# Minibinder swaps against an alphaproteobacterial nucleotide-binding domain protein

An arginine on a β-strand marks the binding site of this target, a nucleotide-binding domain containing protein from Alphaproteobacteria. The sequence shown may be one domain of it. All structures and binding effects described here are computed, and none is measured.

Target sequence: MTRTACAPASTVLSIDVEKAMSGSLIATELVDFVRANQGRAPLVYSSSRPEQVTALQEKYSREAVARKLDSLFADAAKRLFDAGVRRIVVGGGETSGAVVSALGVTSFRIGPEIDSGVPVLVSEDGVKLGMALKSGNFGAIDFFEKALDAISGVSV

Starting binder: DEEEEIERIKEEMRRRGYSDLGREYEDSSGKVLLLFVKRLPDGSRRLKIVTRPYRSVEQRRSFRRRFDELFSQ

The predicted pose of the binder on its target:
């Protein structure tokens, strides 16, 4: 999945963290969004204003919020893979580990770098899966486009 | 025990030609991800991830930090 700074709002889903914590937003809703927007590089992300983050962490521990979001993204990624999605770009270091663990992939061929320290990874377990795993949300706005293009270009 | 199993896995992977890249502790599931890399005959590299239960609480290291170390050398 990828985004540009000028991307249409219809291709992006921003997670309501409060709803995720309360259980009223679950992984199937993320999956439904991605599937409904196949071919449009749908992006699902969690982003909250600083005051919202502070309020959430006063109600829930930072650890609990992080665990819930990681679990939510990991579950969604697993379901998308099972449904036939074969290119997955993950942002966030903790989330990347959770996603990889949930997918159960144990072997990757390391491909070309998309950015310094961020290579294309192509699974060698069963059905081919292309991935890029990046910490942080900085860097070029076009990172997700670059990542999806790089994954599409790998011949293995 | 957990550490003995990890050391056995590291030795086995070394015998298979892998370099040990360290571990990433996945706190929410009580697991550790052991990371290994090997250069293949065609010049490419393979990343192998071995996941094991791990009950001990240790300072976590993000998956990003280990990838950054691997590919920034």

The third strand of the 73-residue binder pairs through its backbone with the target's Thr106, Phe108 and Ile110, bringing binder side chains around the arginine, Arg109. Other parts of the binder meet the neighboring target helices. Each design is compared with the reference, the best binder so far, which is initially the starting sequence.

## I49D and F67Y

Binder Ile49 pairs with target Thr106 and rests on Phe108, while binder Phe67 lies against target Leu121 and Leu133. Of the reference and the I49D/F67Y design, the reference is predicted to bind far better. The variant has no reliable docking position. Both swaps bring polar groups to hydrophobic contacts, probably at a desolvation cost.

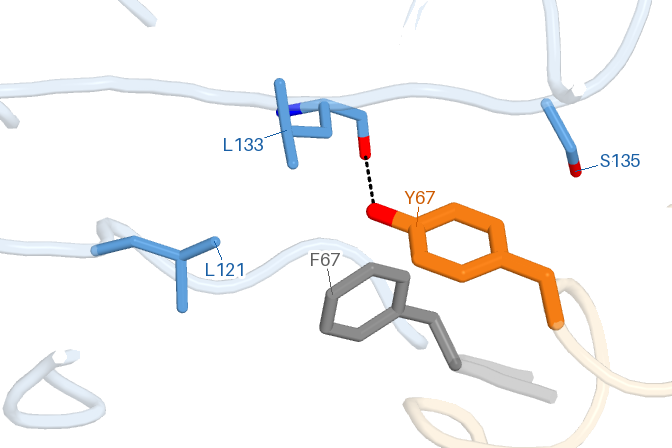
F67Y beside target Leu121, Leu133 and Ser135, with the old side chain gray, the new one orange and target residues blue. These views use one predicted model apiece and draw its polar contacts as dashes; the description keeps to bonds found in a majority of the models.

## S28E, S44Y, R46L and F63R

Binder Ser28 touches target Arg67, Ser44 hydrogen-bonds to target Arg109, Arg46 forms a salt bridge with target Glu124, and Phe63 covers target Ser96, Gly97 and Leu133. With all four swapped, predicted binding declines steeply. No dependable complex emerges. Losing the salt bridge and replacing an aromatic contact with a charge are both plausible causes.

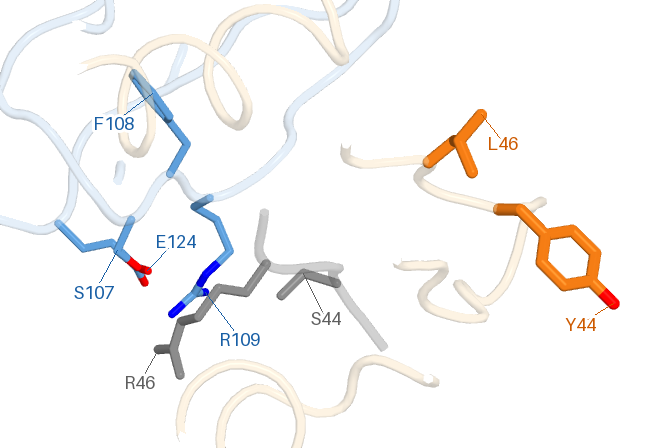
S44Y and R46L, overlaid on the reference pose, near target Arg109 and Glu124.

## R46Y and S62Y

Binder Arg46 pairs with target Glu124 close to the like-charged Arg109, and binder Ser62 grazes target Gly93 and Glu94. Introduced into the reference, R46Y and S62Y produce a large predicted loss in binding. The binder shifts, and Tyr62 finds no stable partner. Tyr46 hydrogen-bonds to target Ser107 and touches Phe108 and Glu124, which may be poor compensation for the salt bridge.

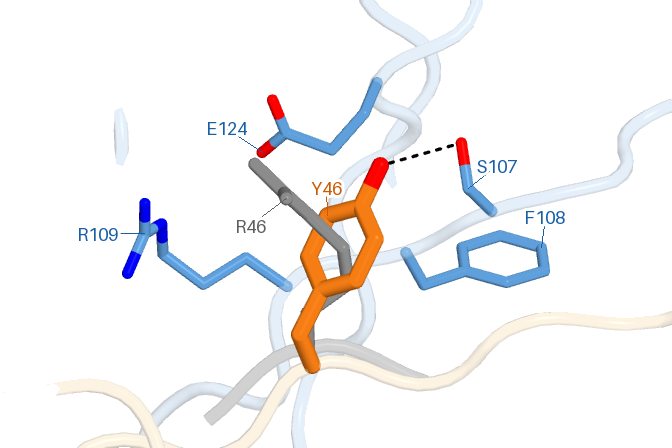
R46Y among target Ser107, Phe108, Arg109 and Glu124.

## E24H and F71L

Binder Glu24, on the first strand, has no steady contact, and binder Phe71, on the third helix, rests on target Ile110, Gly117 and Pro119. Between the reference and this design, the predictions favor the design, which becomes the reference. His24 lies against target Glu94, while Leu71 only brushes target Leu121. Removing a negative charge near Glu94 may help, as may a smaller residue at 71, but the effects are not separated.

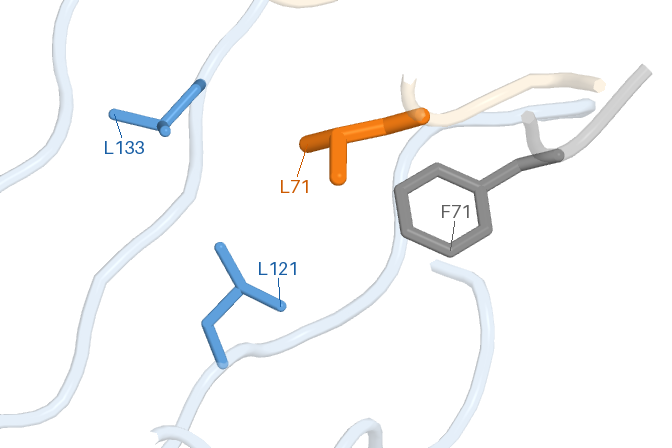
F71L near target Leu121 and Leu133, with the old binder overlaid on the new pose.

## E26D, K31R, R64S and R66P

Binder Glu26 touches target Gly97 and Ala98 but sits near the like-charged Asp70. Binder Lys31 and Arg64 graze target Ser101 and Glu94, respectively, and binder Arg66 contacts target Gly93 and Ser135. The four swaps bring a computed improvement, and all are carried forward.

Asp26 keeps the Ala98 contact without the close approach to Asp70, and Pro66 stays on Gly93. Arg31 remains marginal and Ser64 has no steady partner. Binder Ser29 gains a hydrogen bond to target Ser101, and binder Ser28 moves from target Arg67 to Asp70. Less repulsion and a stiffer loop could both contribute.

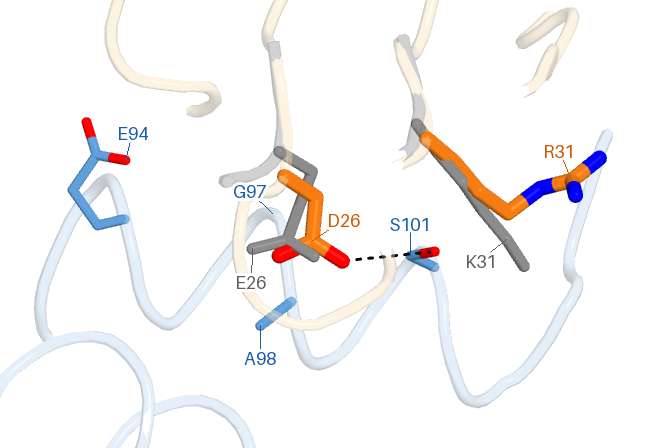
E26D and K31R near target Glu94, Gly97, Ala98 and Ser101.

## S44G and K48R

Binder Ser44 hydrogen-bonds to target Arg109, and binder Lys48 leans on target Ser107. Together, S44G and K48R produce essentially no change in predicted binding, so the reference stays. Both new residues touch the target only lightly, suggesting that neither original side-chain contact is essential.

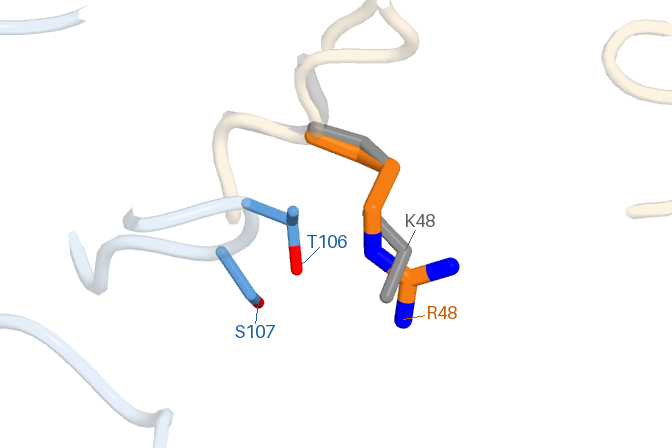
K48R beside target Thr106 and Ser107.

## D27Y, L33G, P66L and D68E

Binder Asp27 forms a salt bridge with target Arg67, while binder Leu33 and Pro66 touch target Ser101 and Gly93, respectively. Binder Asp68 contacts target Lys134 and hydrogen-bonds to Ser135, including its backbone. The reference is the better predicted binder of the two.

The pose shifts, with Gly33 and Leu66 losing their contacts. Tyr27 touches Arg67 without a charge pair, and Glu68 keeps only part of the bonding to Ser135. The decline probably reflects several small losses.

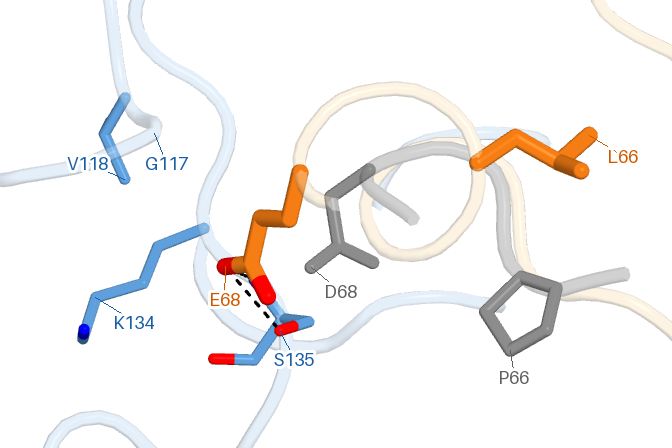
D68E and P66L with target Gly117, Val118, Lys134 and Ser135, the old binder overlaid on the new pose.

## D26E, D27K, R46K and R61Q

Binder Asp26 touches target Ala98, and binder Arg61 grazes target Glu63. Binder Asp27 and Arg46 form salt bridges with target Arg67 and Glu124, respectively. The modelled outcome of the four swaps is weaker binding. Glu26 again approaches target Asp70, both salt bridges disappear, and Gln61 has no steady contact. Lys46 only skims target Ser107 and Phe108, so positive charge alone seems insufficient to hold Glu124.

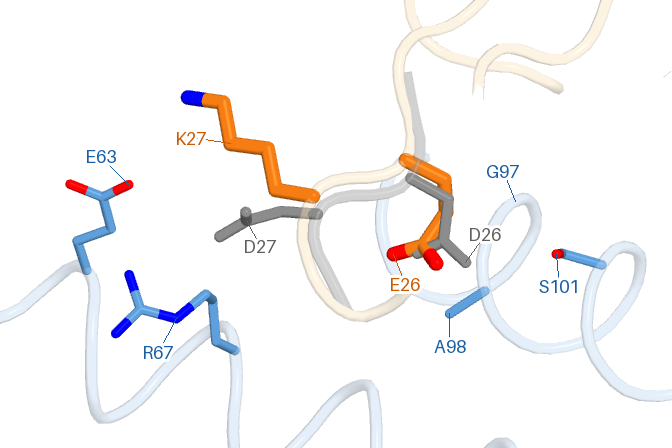
D26E and D27K near target Glu63, Arg67, Gly97, Ala98 and Ser101.

## H24S, D27A, S28R and L47M

Binder His24 touches target Glu94 and Gly97, Asp27 pairs with target Arg67, and Ser28 meets target Asp70 and Ser71. Binder Leu47 sits on target Phe108 and Ile110. These swaps leave predicted binding about level, and none is kept.

Met47 preserves the strand pairing and hydrophobic contacts and also reaches target Leu121, as suits a flexible nonpolar side chain. Ser24 disengages, Ala27 touches target Glu94, and Arg28 meets target Ser71 and Ala74. Gains and losses may cancel.

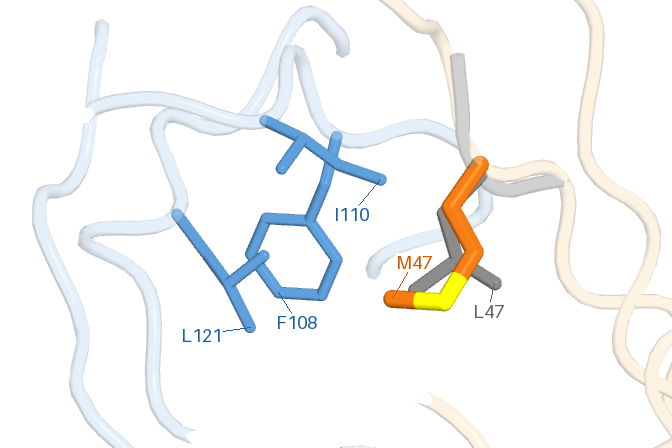
L47M against target Phe108, Ile110 and Leu121.

## H24N and L47Y

Binder His24 rests by target Glu94 and Gly97, and binder Leu47 both pairs with target Phe108 and covers Ile110. Set against this design, the reference is predicted to be much the stronger binder. The variant cannot be placed with confidence. A rigid, hydroxyl-bearing ring may fit poorly where leucine and methionine sit, although H24N could also contribute.

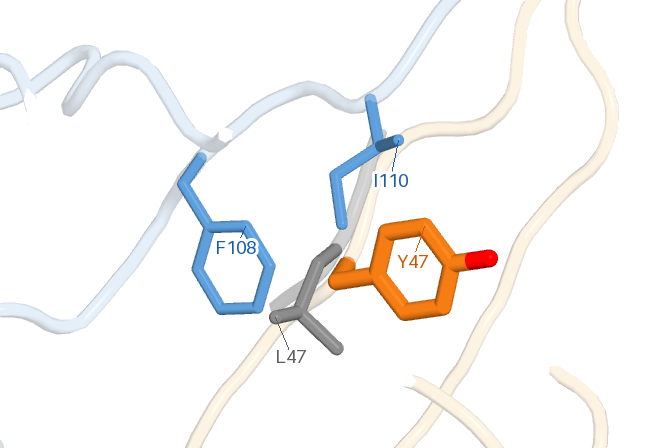
L47Y beside target Phe108 and Ile110.

## D27S, S44Q, R46A and F67S

Binder Asp27, Ser44 and Arg46 make polar contacts with target Arg67, Arg109 and Glu124, respectively. Binder Phe67 now covers target Ser96, Gly97, Val100 and Leu133. With these four replaced, computed binding falls sharply.

The pose shifts. Gln44 still hydrogen-bonds to Arg109, but both salt bridges are gone and Ser67 has no steady contact. Serine is probably too small and polar to cover the surface that phenylalanine occupied.

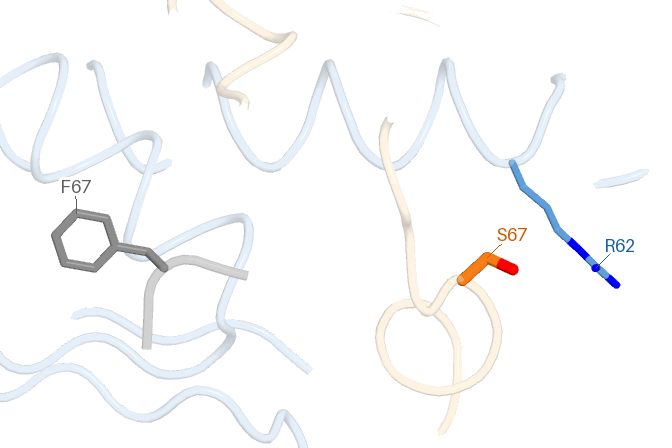
F67S with target Arg62, the old binder overlaid on the new pose.

## S29G, D42Q, K48L and R61K

Binder Ser29 hydrogen-bonds to target Ser101, and binder Asp42 forms a salt bridge with target Arg109. Binder Lys48 touches target Ser107, and binder Arg61 grazes target Glu63. The swaps produce no appreciable predicted gain or loss, leaving the reference in place. Gly29, Gln42 and Lys61 lack steady contacts, and Leu48 makes only light ones. Binder Arg31 takes over the hydrogen bond to Ser101, which may offset the losses.

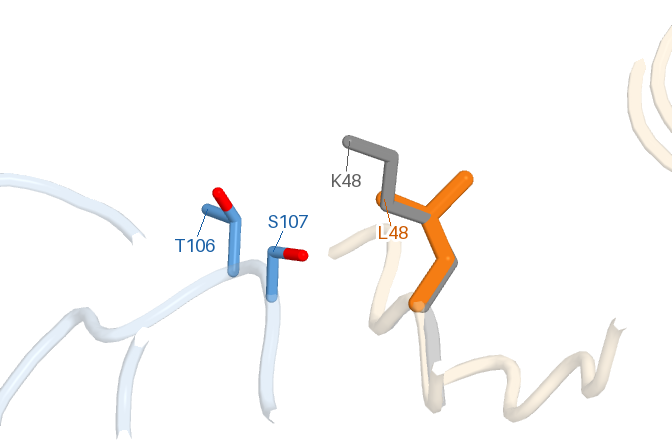
K48L beside target Thr106 and Ser107.

## R31H, S44E, R46I and P66A

Binder Arg31 grazes target Ser101, Ser44 bonds to target Arg109, Arg46 pairs with target Glu124, and Pro66 touches target Gly93. The predictions favor the reference over this design.

Glu44 forms a salt bridge with Arg109, but the one from binder Asp42 disappears. Ile46 touches Arg109 instead of Glu124, while His31 and Ala66 make little or no contact. The new charge pair apparently only replaces an old one, leaving the other losses uncompensated.

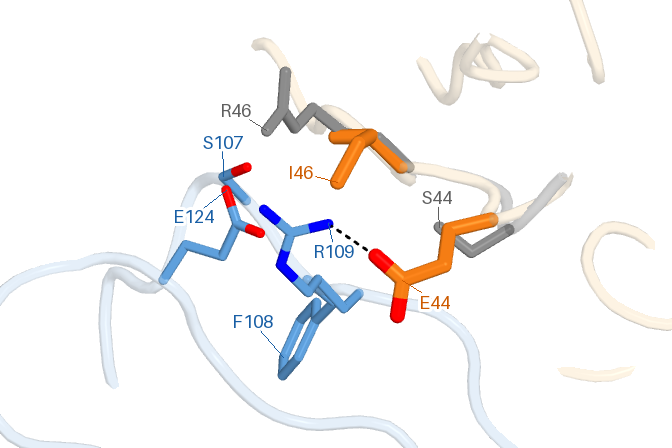
R46I and S44E near target Ser107, Phe108, Arg109 and Glu124.

## R61I and L71Y

Binder Arg61 lightly touches target Glu63, as binder Leu71 does target Leu121 and Leu133. The expected result of R61I and L71Y is a decline in binding. Ile61 has no steady partner. Tyr71 reaches target Gly117, Val118 and Pro119, but binder Pro66 leaves target Gly93, and binder Asp68 loses target Lys134 and the Ser135 backbone. The ring may gain its contacts at its neighbors' expense, consistent with the earlier gain when Phe71 was among the residues replaced.

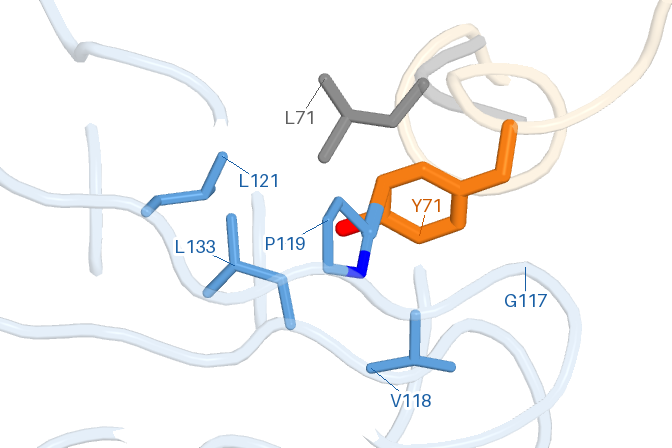
L71Y near target Gly117, Val118, Pro119, Leu121 and Leu133, with the old binder overlaid on the new pose.

## D27Q and S44Y

Binder Asp27 forms a salt bridge with target Arg67, and binder Ser44 hydrogen-bonds to target Arg109. This pair of swaps makes little difference to predicted binding and is not retained. Gln27 and Tyr44 each lie against the same arginine as before, so simple packing seems adequate at both positions. S44Y is therefore an unlikely sole cause of the earlier steep loss that included it.

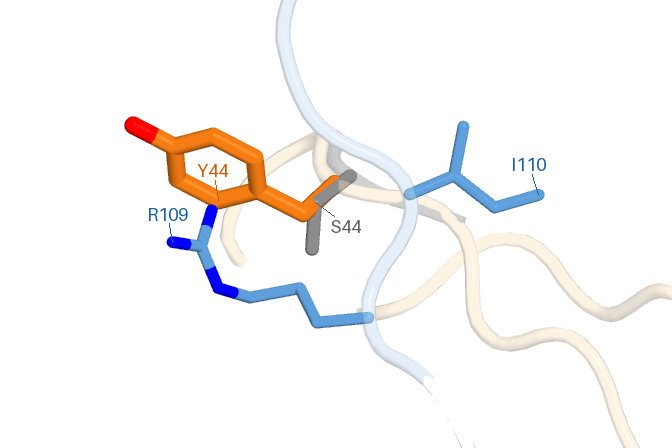
S44Y beside target Arg109 and Ile110.

## R45G and L47N

Binder Arg45 and Leu47 pair through their backbones with target Ile110 and Phe108, respectively, and both side chains touch Ile110. Of the reference and this design, the reference is predicted to bind much better. No trustworthy pose is found for the variant. Glycine may destabilize the pairing strand, while asparagine places a polar amide on a hydrophobic surface.

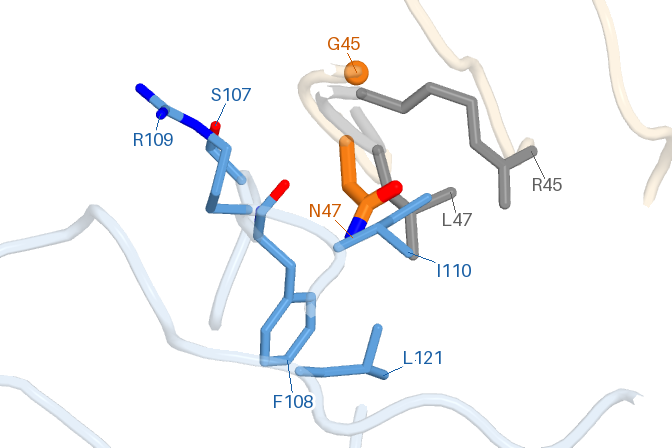
L47N and R45G, overlaid on the reference pose, along target Ser107 to Ile110 and near Leu121.

## L47R and K48V

Binder Leu47 covers target Phe108 and Ile110, and binder Lys48 touches target Ser107. Changing both causes a severe drop in modelled binding. The binder docks differently, with Arg47 pairing with Ile110 instead of Phe108 and Val48 making only glancing contacts. Since position 48 has accepted arginine and leucine, the charge at 47 is the likelier cause.

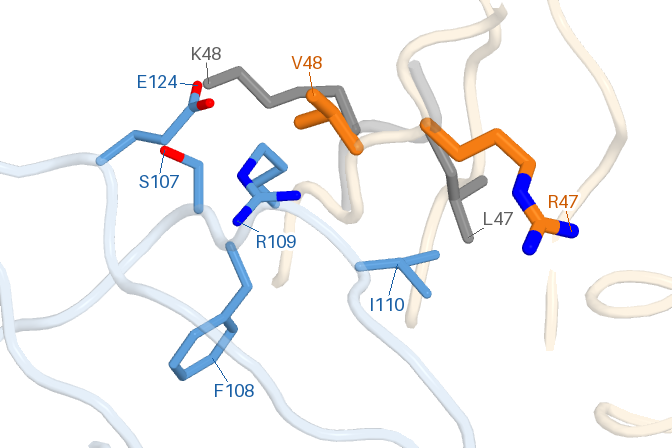
L47R and K48V near target Phe108, Arg109, Ile110 and Glu124, with the old binder overlaid on the new pose.

## R31K and R46Q

Binder Arg31 grazes target Ser101, and binder Arg46 pairs with target Glu124 while lying near Arg109. Introduced into the reference, R31K and R46Q produce about no net change in predicted binding and are not kept. Lys31 stays marginal, while Gln46 hydrogen-bonds to Glu124. A neutral donor may suffice because it holds the carboxylate without placing positive charge beside Arg109.

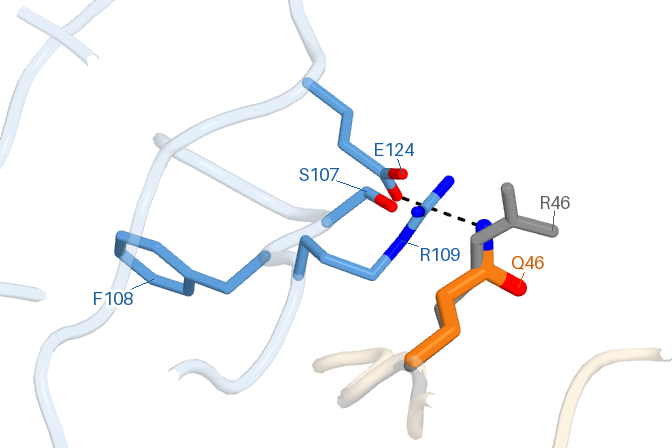
R46Q among target Ser107, Phe108, Arg109 and Glu124.

## The best design and what the target favors

The best design carries E24H, E26D, K31R, R64S, R66P and F71L. It is predicted to bind better than the starting binder, with a confidently modelled interface.

Final binder: DEEEEIERIKEEMRRRGYSDLGRHYDDSSGRVLLLFVKRLPDGSRRLKIVTRPYRSVEQRRSFSRPFDELLSQ

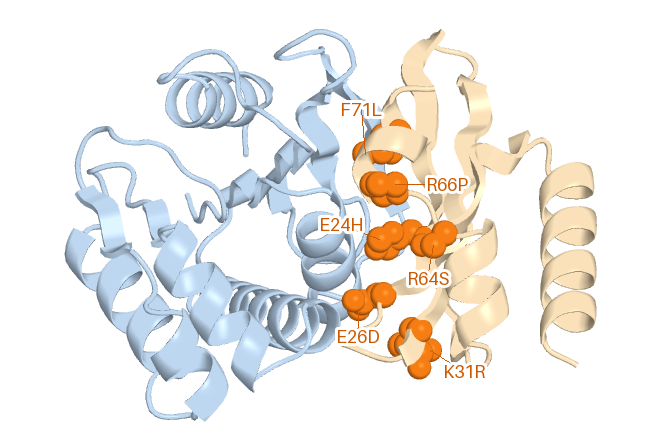
The final complex, with the target pale blue, the binder pale orange and side chains that differ from the start as orange spheres.

Because every design combines swaps, preferences at single positions are inferences. The predictions favor an intact binder strand at positions 45, 47 and 49, paired with target Ile110, Phe108 and Thr106. Position 47 suits leucine or methionine, and position 49 a hydrophobic residue such as isoleucine. Binder Phe67 supplies another nonpolar anchor over target Val100 and Leu133. Designs with polar or charged replacements at these three positions, or glycine at 45, all show large predicted losses.

Binder position 46 favors a side chain that bonds to target Glu124, either arginine or glutamine. Near the target helices, the predictions favor avoiding glutamate at binder positions 24 and 26, beside target Glu94 and Asp70. They also favor binder Pro66 and Asp68, and leucine over an aromatic ring at 71. Binder positions 27, 42, 44 and 48 tolerate some variety, so their polar contacts appear less important than the paired strand, its hydrophobic packing and the bond to Glu124.